# Shaping an Antibody Interface on an HMA Domain

The target is the HMA domain-containing protein from Desulfovibrionaceae, possibly one domain of it.

Target sequence: MKTIEVGGMHCGNCANSVTKTLSAVPGLSNVSVDLAKGLATFEGDAPEDVIKAAIDAIGFVPGAIK

Starting antibody Fv, VH and VL: VH: QVQLVQSGAEVKKPGSSVKVSCKASGGTPKGPITSWVRQAPGQGLEWMGWINPLFGNTNYAQKFQGRVIITADESSNTAYMELNSLKSEDTAVYYCAKLVFDFIEEGGTIRPEINMIWGQGTMVTVSS VL: DIVLTQTPLSLPVSLGDQASISCRSSQSLLDSNGNNRLHWYLQKPGQSPKLLIYKASTRLSGVPDRFSGSGSGTDFTLKISRVEAEDLGVYFCSQDLNRLRITFGAGTKLELK

The predicted pose of the binder on its target:
Amino acid sequence: MKTIEVGGMHCGNCANSVTKTLSAVPGLSNVSVDLAKGLATFEGDAPEDVIKAAIDAIGFVPGAIK
Amino acid sequence: QVQLVQSGAEVKKPGSSVKVSCKASGGTPKGPITSWVRQAPGQGLEWMGWINPLFGNTNYAQKFQGRVIITADESSNTAYMELNSLKSEDTAVYYCAKLVFDFIEEGGTIRPEINMIWGQGTMVTVSS
Amino acid sequence: DIVLTQTPLSLPVSLGDQASISCRSSQSLLDSNGNNRLHWYLQKPGQSPKLLIYKASTRLSGVPDRFSGSGSGTDFTLKISRVEAEDLGVYFCSQDLNRLRITFGAGTKLELK
Repeated sequence: MKTIEVGGMHCGNCANSVTKTLSAVPGLSNVSVDLAKGLATFEGDAPEDVIKAAIDAIGFVPGAIK
Repeated sequence: QVQLVQSGAEVKKPGSSVKVSCKASGGTPKGPITSWVRQAPGQGLEWMGWINPLFGNTNYAQKFQGRVIITADESSNTAYMELNSLKSEDTAVYYCAKLVFDFIEEGGTIRPEINMIWGQGTMVTVSS
Repeated sequence: DIVLTQTPLSLPVSLGDQASISCRSSQSLLDSNGNNRLHWYLQKPGQSPKLLIYKASTRLSGVPDRFSGSGSGTDFTLKISRVEAEDLGVYFCSQDLNRLRITFGAGTKLELK
């Protein structure tokens, strides 16, 4: 299980957008979003630059991946 | 191949309004944000605003606050830009654009691919 | 707003020349991920703009490798190593640092001498 910080999420529709986008990245699964903490959680693996590019492309600010 | 198809050219009188449509054709672009950019004849590009159709929020350039309304209809894959209280200086080509994210397989891994798709532009002429 | 200043505004060339276009920003375009939020577009006559370079130096798929972008912070350059006829048009730089307010440079017209 890994997490990424996602800046700019303010509502449930933001969380749905992030979930949909990350779920489409090959190698990732079980995506969920903690809106209050501004975090997305996922299983699996993909290059960090792909994960961050996916979030950036939908208008949010990708942060640290842990 | 996805394209953005805009409504046709319009001739308008000062004080009226115009509403330009932008429909995704040949598929649905993955990026949710739709931007609107205009270009007066012989001039540069001017960003007007964007919409995130998932929750309908918009962000407008300060110059257009109070005159522009950007909306989206997700059921028809169509975004709209309405500009009110038209003046002759609003004569321009109006474009919609979407940033598209994808990925490319490379050497047993993937890397991000970014693209931008633009509509063909809609000429709006404002004259008396 | 962030002001982007392009130089030159007009760049006459012969085919096969090297070309260099500058874009200077009124403030740093470096974001918290270390990316420069500066992008380059080409608009050919009668056409919509097309994105060439994303985040200062990343060439889009299908863009010839004679195009290269460089720079960081406030100073950015687009280079064309060997100008071809299809490269003629107006080049714009653009920034989306905060995604709240997007701005464009005034454009550089690449044209035949």

Every structure here is computed, and every change in binding reflects how a structure prediction model scored the interface of that variant, not a laboratory measurement.

## Where CDR-H2 meets CDR-H3

The first design paired VH p.Leu54Thr with VH p.Pro112Trp; residues are numbered sequentially along each chain. In the starting antibody, Leu54 in CDR-H2 made a backbone hydrogen bond to the target's Asn13 and rested against its Ser17. Pro112 in CDR-H3 lay against the target's Asp49, Val50 and Ala53. The effect of the pair on binding, judged against the starting antibody, was predicted to be a large reduction, so the start remained the current lead. The model found no dependable placement for the variant, leaving no new contacts to read. Trp is far bulkier than Pro, and crowding near Val50 is one possible reason, but the two substitutions cannot be separated.

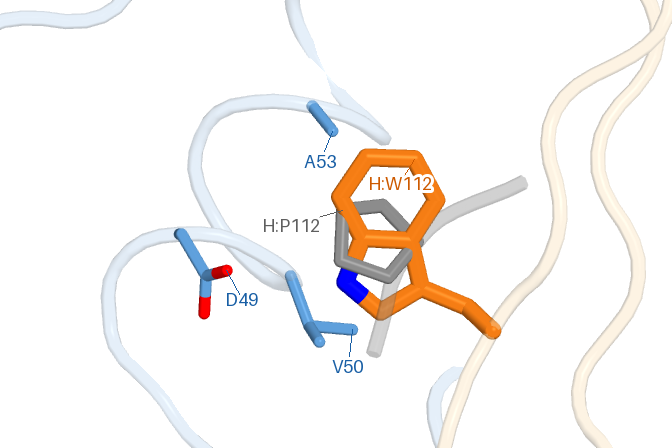
Close-up of VH p.Pro112Trp, with the old side chain in gray, the new one in orange and the target's Asp49, Val50 and Ala53 in blue. Dashes in these pictures mark polar contacts in a single prediction; the text counts only contacts that most of the models share.

The second design joined VH p.Leu54Lys to VL p.Arg37Gln. Leu54 had the contacts with the target's Asn13 and Ser17 just described, while Arg37, in CDR-L1, formed a salt bridge with the target's Asp56. Under these substitutions, predicted affinity for the target went down sharply, and the current lead was unchanged. Again the model could not settle how the variant would sit. Gln carries no charge, so it could not have replaced the salt bridge to Asp56, which may account for part of the loss. The share due to Lys54 is unknown.

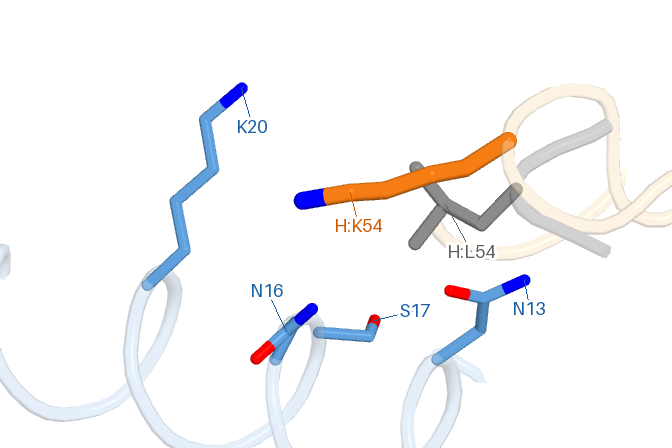
Close-up of VH p.Leu54Lys, laid onto the earlier design's pose, with the target's Asn13, Asn16, Ser17 and Lys20.

The third design combined VH p.Asn52Glu in CDR-H2 with VH p.Phe101Gly in CDR-H3. Asn52 had only a slight contact with the target's Ile58. Phe101 was more deeply engaged, its ring lying against the target's Ala53, Ala54 and Ala57. Binding was evaluated computationally for the pair, which was predicted to hurt it badly; the lead stayed as it was. No trustworthy arrangement of the complex emerged. Gly has no side chain with which to cover those three alanines, a plausible contributor, although Glu52 also brought in a negative charge and could share the blame.

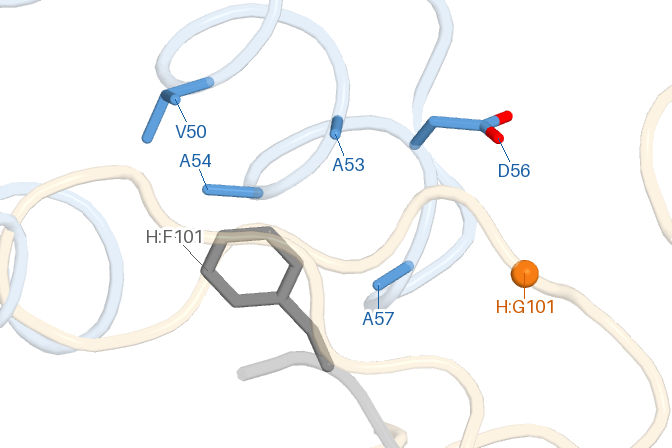
Close-up of VH p.Phe101Gly, laid onto the earlier design's pose, with the target's Val50, Ala53, Ala54, Asp56 and Ala57.

The next design stayed within CDR-H3, with VH p.Phe101Thr and VH p.Pro112Ser. The residues replaced were the Phe that covered the target's Ala53, Ala54 and Ala57, and the Pro that lay against its Asp49, Val50 and Ala53. Once this variant was considered, binding to the target was expected to decrease relative to the running best, which was therefore kept. Here the contacts could be followed. Thr101 only grazed Ala53 and Ala57, and Ser112 kept Val50 alone. Both new side chains are smaller and more polar than those they replaced, so the likely reason is lost nonpolar contact, with no way to divide it between the two positions.

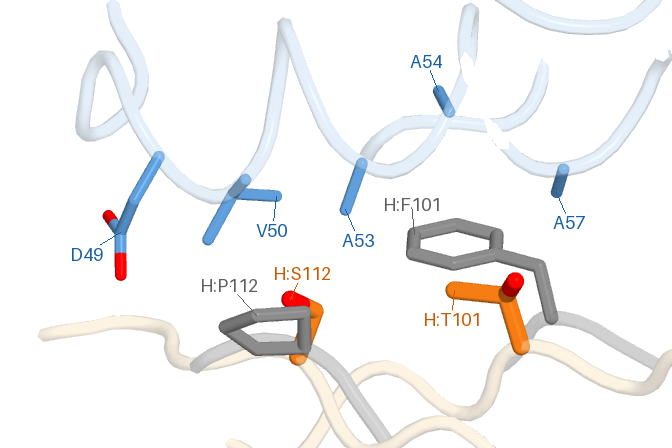
Close-up of VH p.Phe101Thr and p.Pro112Ser, with the target's Asp49, Val50, Ala53, Ala54 and Ala57.

## The light-chain arginines and Asp56

VL p.Arg37Pro was made alone. It removed the CDR-L1 arginine whose positive charge paired with the target's negatively charged Asp56. With this substitution, the association of the antibody with the target seemed, by prediction, to deteriorate greatly, and the lead was retained. The model offered no reliable pose. Pro is uncharged and cannot form a salt bridge with Asp56, which probably explains at least some of the loss.

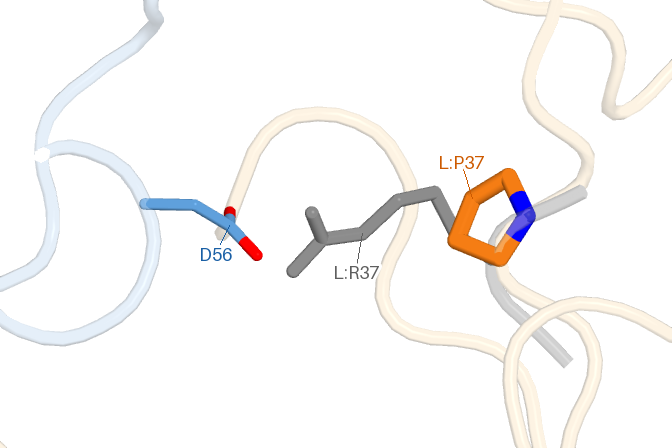
Close-up of VL p.Arg37Pro, with the target's Asp56.

VL p.Arg37Asp changed the same residue, again by itself, so the same salt bridge to the target's Asp56 was at stake. The effect on binding, judged against the running best, was predicted to be a large reduction, and the design was set aside. How the variant would dock remained unresolved. Asp reverses the charge at this position, and two negative side chains would be expected to repel each other where Arg and Asp had attracted.

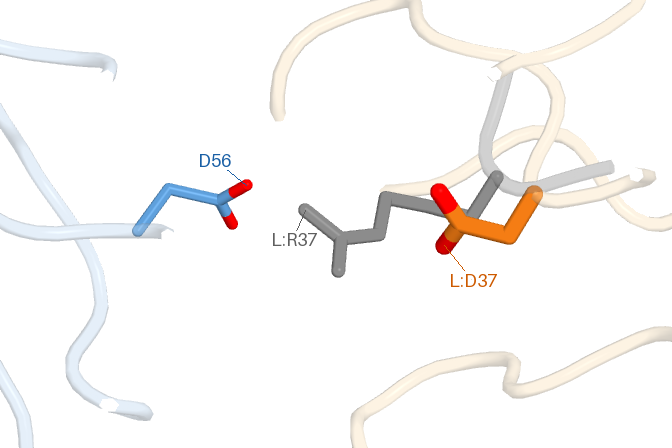
Close-up of VL p.Arg37Asp, with the target's Asp56.

VL p.Arg99Ser turned to CDR-L3. Arg99 formed its own salt bridge with the target's Asp56 and also lay against its Gly59. Under this single substitution, predicted affinity for the target went down by a large margin, leaving the lead in place. The variant's contacts could not be assigned with any assurance. Ser is short and uncharged, so it could not supply the lost charge pairing, the simplest explanation available.

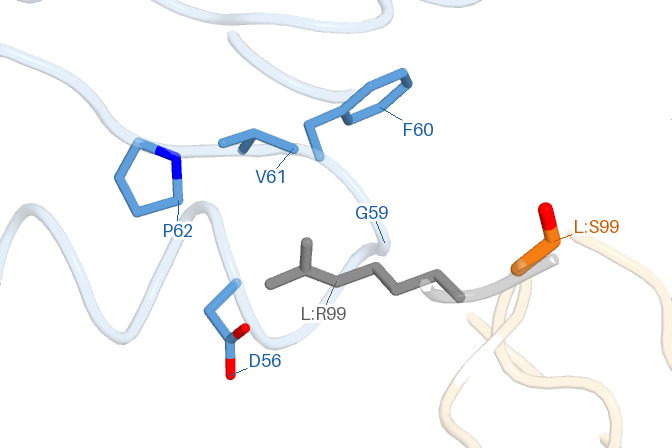
Close-up of VL p.Arg99Ser, with the target's Asp56, Gly59, Phe60, Val61 and Pro62.

## The CDR-H2 tip and its CDR-H3 partners

The next design carried VH p.Phe55Ala and VH p.Glu105Tyr. Phe55, in CDR-H2, lay against the target's Cys11, Asn13 and Cys14; Glu105, in CDR-H3, had no lasting contact with the target. Binding was evaluated computationally for the pair, which was predicted to help it, and both substitutions were carried forward in a new lead. Ala55 kept contact with Cys14 only, and Tyr105 lightly touched Pro26. The large ring at position 55 was evidently not needed in this combination. The contacts do not show which substitution brought the gain.

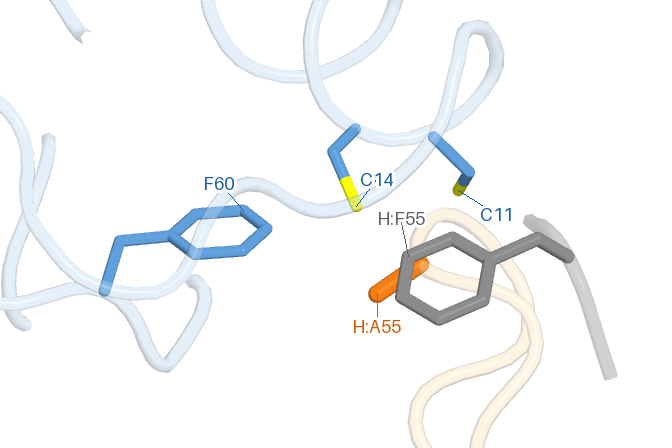
Close-up of VH p.Phe55Ala, with the old binder laid onto the new pose and the target's Cys11, Cys14 and Phe60.

VH p.Asn57Met was then made on that lead. Asn57, also in CDR-H2, had no steady contact with the target. Once the substitution was considered, binding to the target was expected to increase relative to the running best, and Met57 joined the lead. It lay against the target's Cys11 and Phe60, while VH Leu54 gained contact with Lys20. VL Lys55 lost a salt bridge with Asp56, yet the prediction still improved. A likely reason is that Met offers a flexible, nonpolar side chain to Phe60, where polar Asn had offered little.

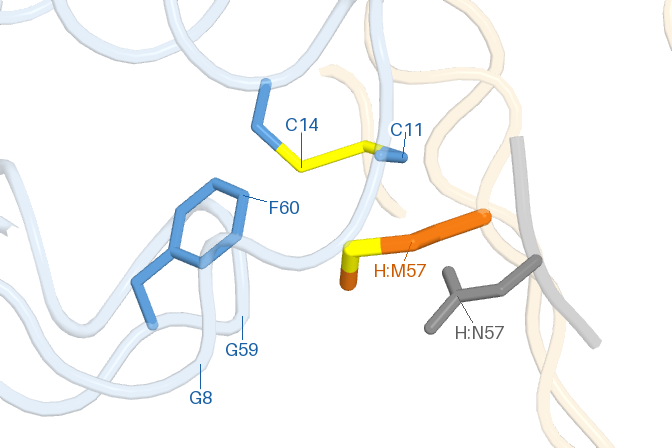
Close-up of VH p.Asn57Met, with the target's Gly8, Cys11, Cys14, Gly59 and Phe60.

Next came VH p.Ala55Ser with VH p.Pro112Ile. In the lead, Ala55 touched the target's Cys14, and Pro112 lay against Asp49, Val50 and Ala53. With the two substitutions, the association of the antibody with the target seemed, by prediction, to hold, and the lead was not replaced. Ser55 kept Cys14, while Ile112 shifted to Ala53 and Ala54. Elsewhere, VL Lys55 regained its salt bridge with Asp56, but VH Leu54 lost Lys20 and VH Phe101 exchanged Ala53 and Ala54 for Ile58. The pair may have been tolerated because position 55 stayed small and position 112 stayed nonpolar.

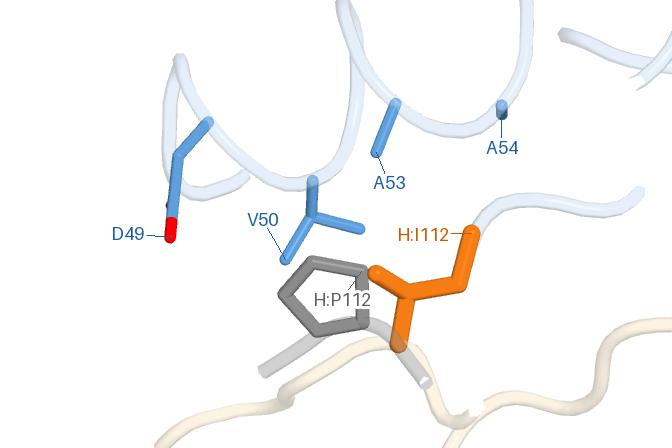
Close-up of VH p.Pro112Ile, with the target's Asp49, Val50, Ala53 and Ala54.

## CDR-H1 and the surrounding contacts

VH p.Pro32Ala addressed CDR-H1, where Pro32 lay against the target's Ile58. The effect on binding, judged against the running best, was predicted to be an improvement, and Ala32 was carried forward. Ala32 itself made only slight contact with Ala57 and Ile58. Around it, however, VH Ile33 gained a backbone-to-backbone hydrogen bond with Ala57, and VH Trp50 came to rest on Gly59. The smaller side chain may have eased the fit of its neighbours, although this is an inference from the new contacts.

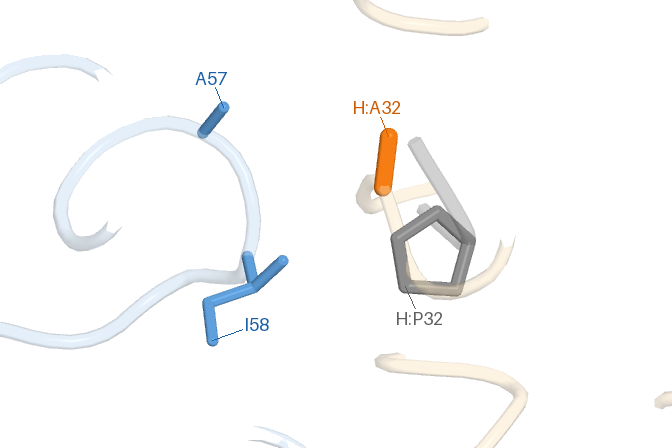
Close-up of VH p.Pro32Ala, with the target's Ala57 and Ile58.

VH p.Ala55Gly and VH p.Pro112Gly were then introduced together. In the lead, Ala55 now lay against the target's Asn13, and Pro112 covered Asp49, Val50 and Ala53. Under these substitutions, predicted affinity for the target went down greatly, and the lead stood. Gly55 made a backbone hydrogen bond to Ser17, but Gly112 scarcely reached Val50. VH Tyr105 gained contact with Pro26, and VL Lys55 a salt bridge with Asp56. Against that, hydrogen bonds were lost from VH Ile33 to Ala57, VH Asn52 to Ser17 and VL Arg99 to the backbone of Asp56. Having no side chains, the glycines probably gave up useful nonpolar contact, but their separate effects are unknown.

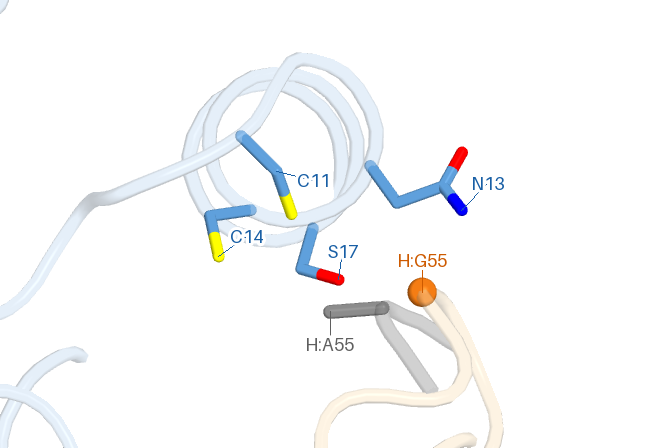
Close-up of VH p.Ala55Gly, with the target's Cys11, Asn13, Cys14 and Ser17.

The following design paired VH p.Ile33Leu, in CDR-H1, with VL p.Tyr54Ile, in the framework. Ile33 lay against the target's Ile58 and shared a backbone hydrogen bond with Ala57; Tyr54 hydrogen-bonded to Asp56. Binding was evaluated computationally for the pair, which was predicted neither to help nor to hurt it, so the lead was kept. Leu33 touched Ile58 and Gly59 without the hydrogen bond, Ile54 had no steady contact, and VH Pro112 lost Asp49 and Val50. Leu is as nonpolar as Ile, but the contacts do not fully explain why these losses cost so little.

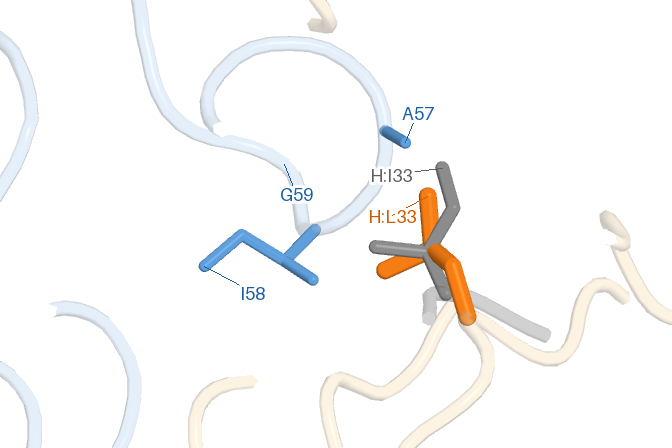
Close-up of VH p.Ile33Leu, with the target's Ala57, Ile58 and Gly59.

VH p.Ile110Leu, made alone, returned to CDR-H3, where Ile110 lay against the target's Pro26, Pro47 and Val50. Once it was considered, binding to the target was expected to stay level with the running best, which was retained. Leu110 touched the same three residues, and VH Arg111 gained a salt bridge with Asp49. Ile and Leu are similar in size and polarity, which fits the unchanged result, though the added salt bridge brought no visible benefit.

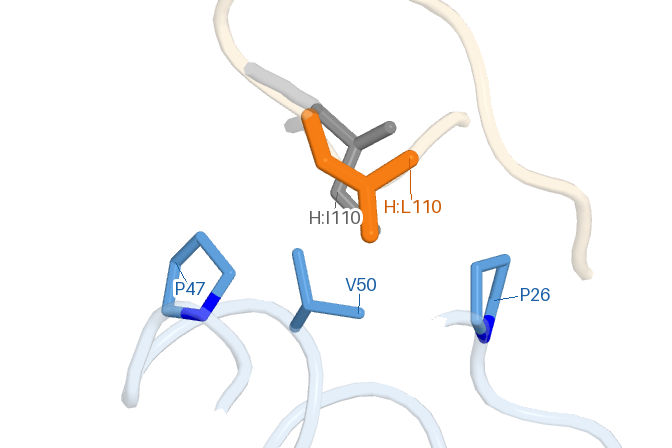
Close-up of VH p.Ile110Leu, with the target's Pro26, Pro47 and Val50.

VH p.Pro29Glu, also made alone, lay in CDR-H1, where Pro29 had no steady contact with the target. With this substitution, the association of the antibody with the target seemed, by prediction, to hold, and the lead did not change. Glu29 came only marginally near Lys20. Their charges are opposite, but so slight a contact would be expected to add little.

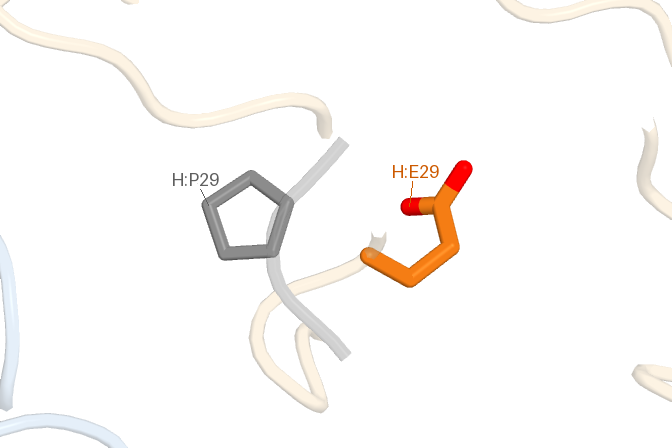
Close-up of VH p.Pro29Glu, with no target residue close enough to be drawn.

The overall best design was therefore the one carrying VH p.Phe55Ala, p.Glu105Tyr, p.Asn57Met and p.Pro32Ala, with a large predicted improvement over the starting antibody.

Final antibody Fv, VH and VL: VH: QVQLVQSGAEVKKPGSSVKVSCKASGGTPKGAITSWVRQAPGQGLEWMGWINPLAGMTNYAQKFQGRVIITADESSNTAYMELNSLKSEDTAVYYCAKLVFDFIYEGGTIRPEINMIWGQGTMVTVSS VL: DIVLTQTPLSLPVSLGDQASISCRSSQSLLDSNGNNRLHWYLQKPGQSPKLLIYKASTRLSGVPDRFSGSGSGTDFTLKISRVEAEDLGVYFCSQDLNRLRITFGAGTKLELK

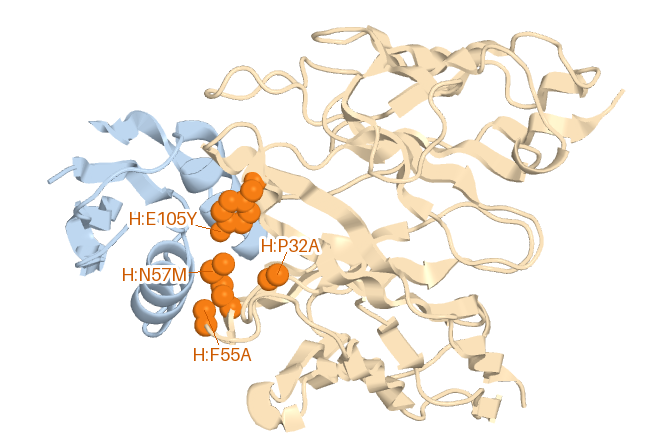
The whole final complex, with the target in pale blue, the binder in pale orange and the side chains that differ from the start as orange spheres.

## What this target wants from a binder

The predictions most clearly favor positive charge facing the target's Asp56. VL Arg37 and Arg99 both supply it, and replacing either one alone was predicted to be very costly. Neutral or negative side chains are best avoided there. VL Lys55 seems less critical, since its salt bridge came and went without tracking the outcome.

In CDR-H3, the predictions favor nonpolar side chains against the target's helices. Phe101 covers the alanines, and Ile or Leu serves equally well at 110. At 112, Pro or Ile appears suitable, while Trp, Ser and Gly all appeared in weaker designs. The evidence at 101 and 112 comes only from paired substitutions, so it remains suggestive.

In CDR-H2, Met57 suits the nonpolar surface near Phe60. Position 55 appears to accept a small Ala or Ser, with Gly doubtful, and Leu54 is prudently kept, though its replacements were never tested alone. In CDR-H1, Ala32 is favored over Pro, and position 33 seems to accept Ile or Leu. Position 29 is permissive, at least toward Glu, and offers little obvious leverage.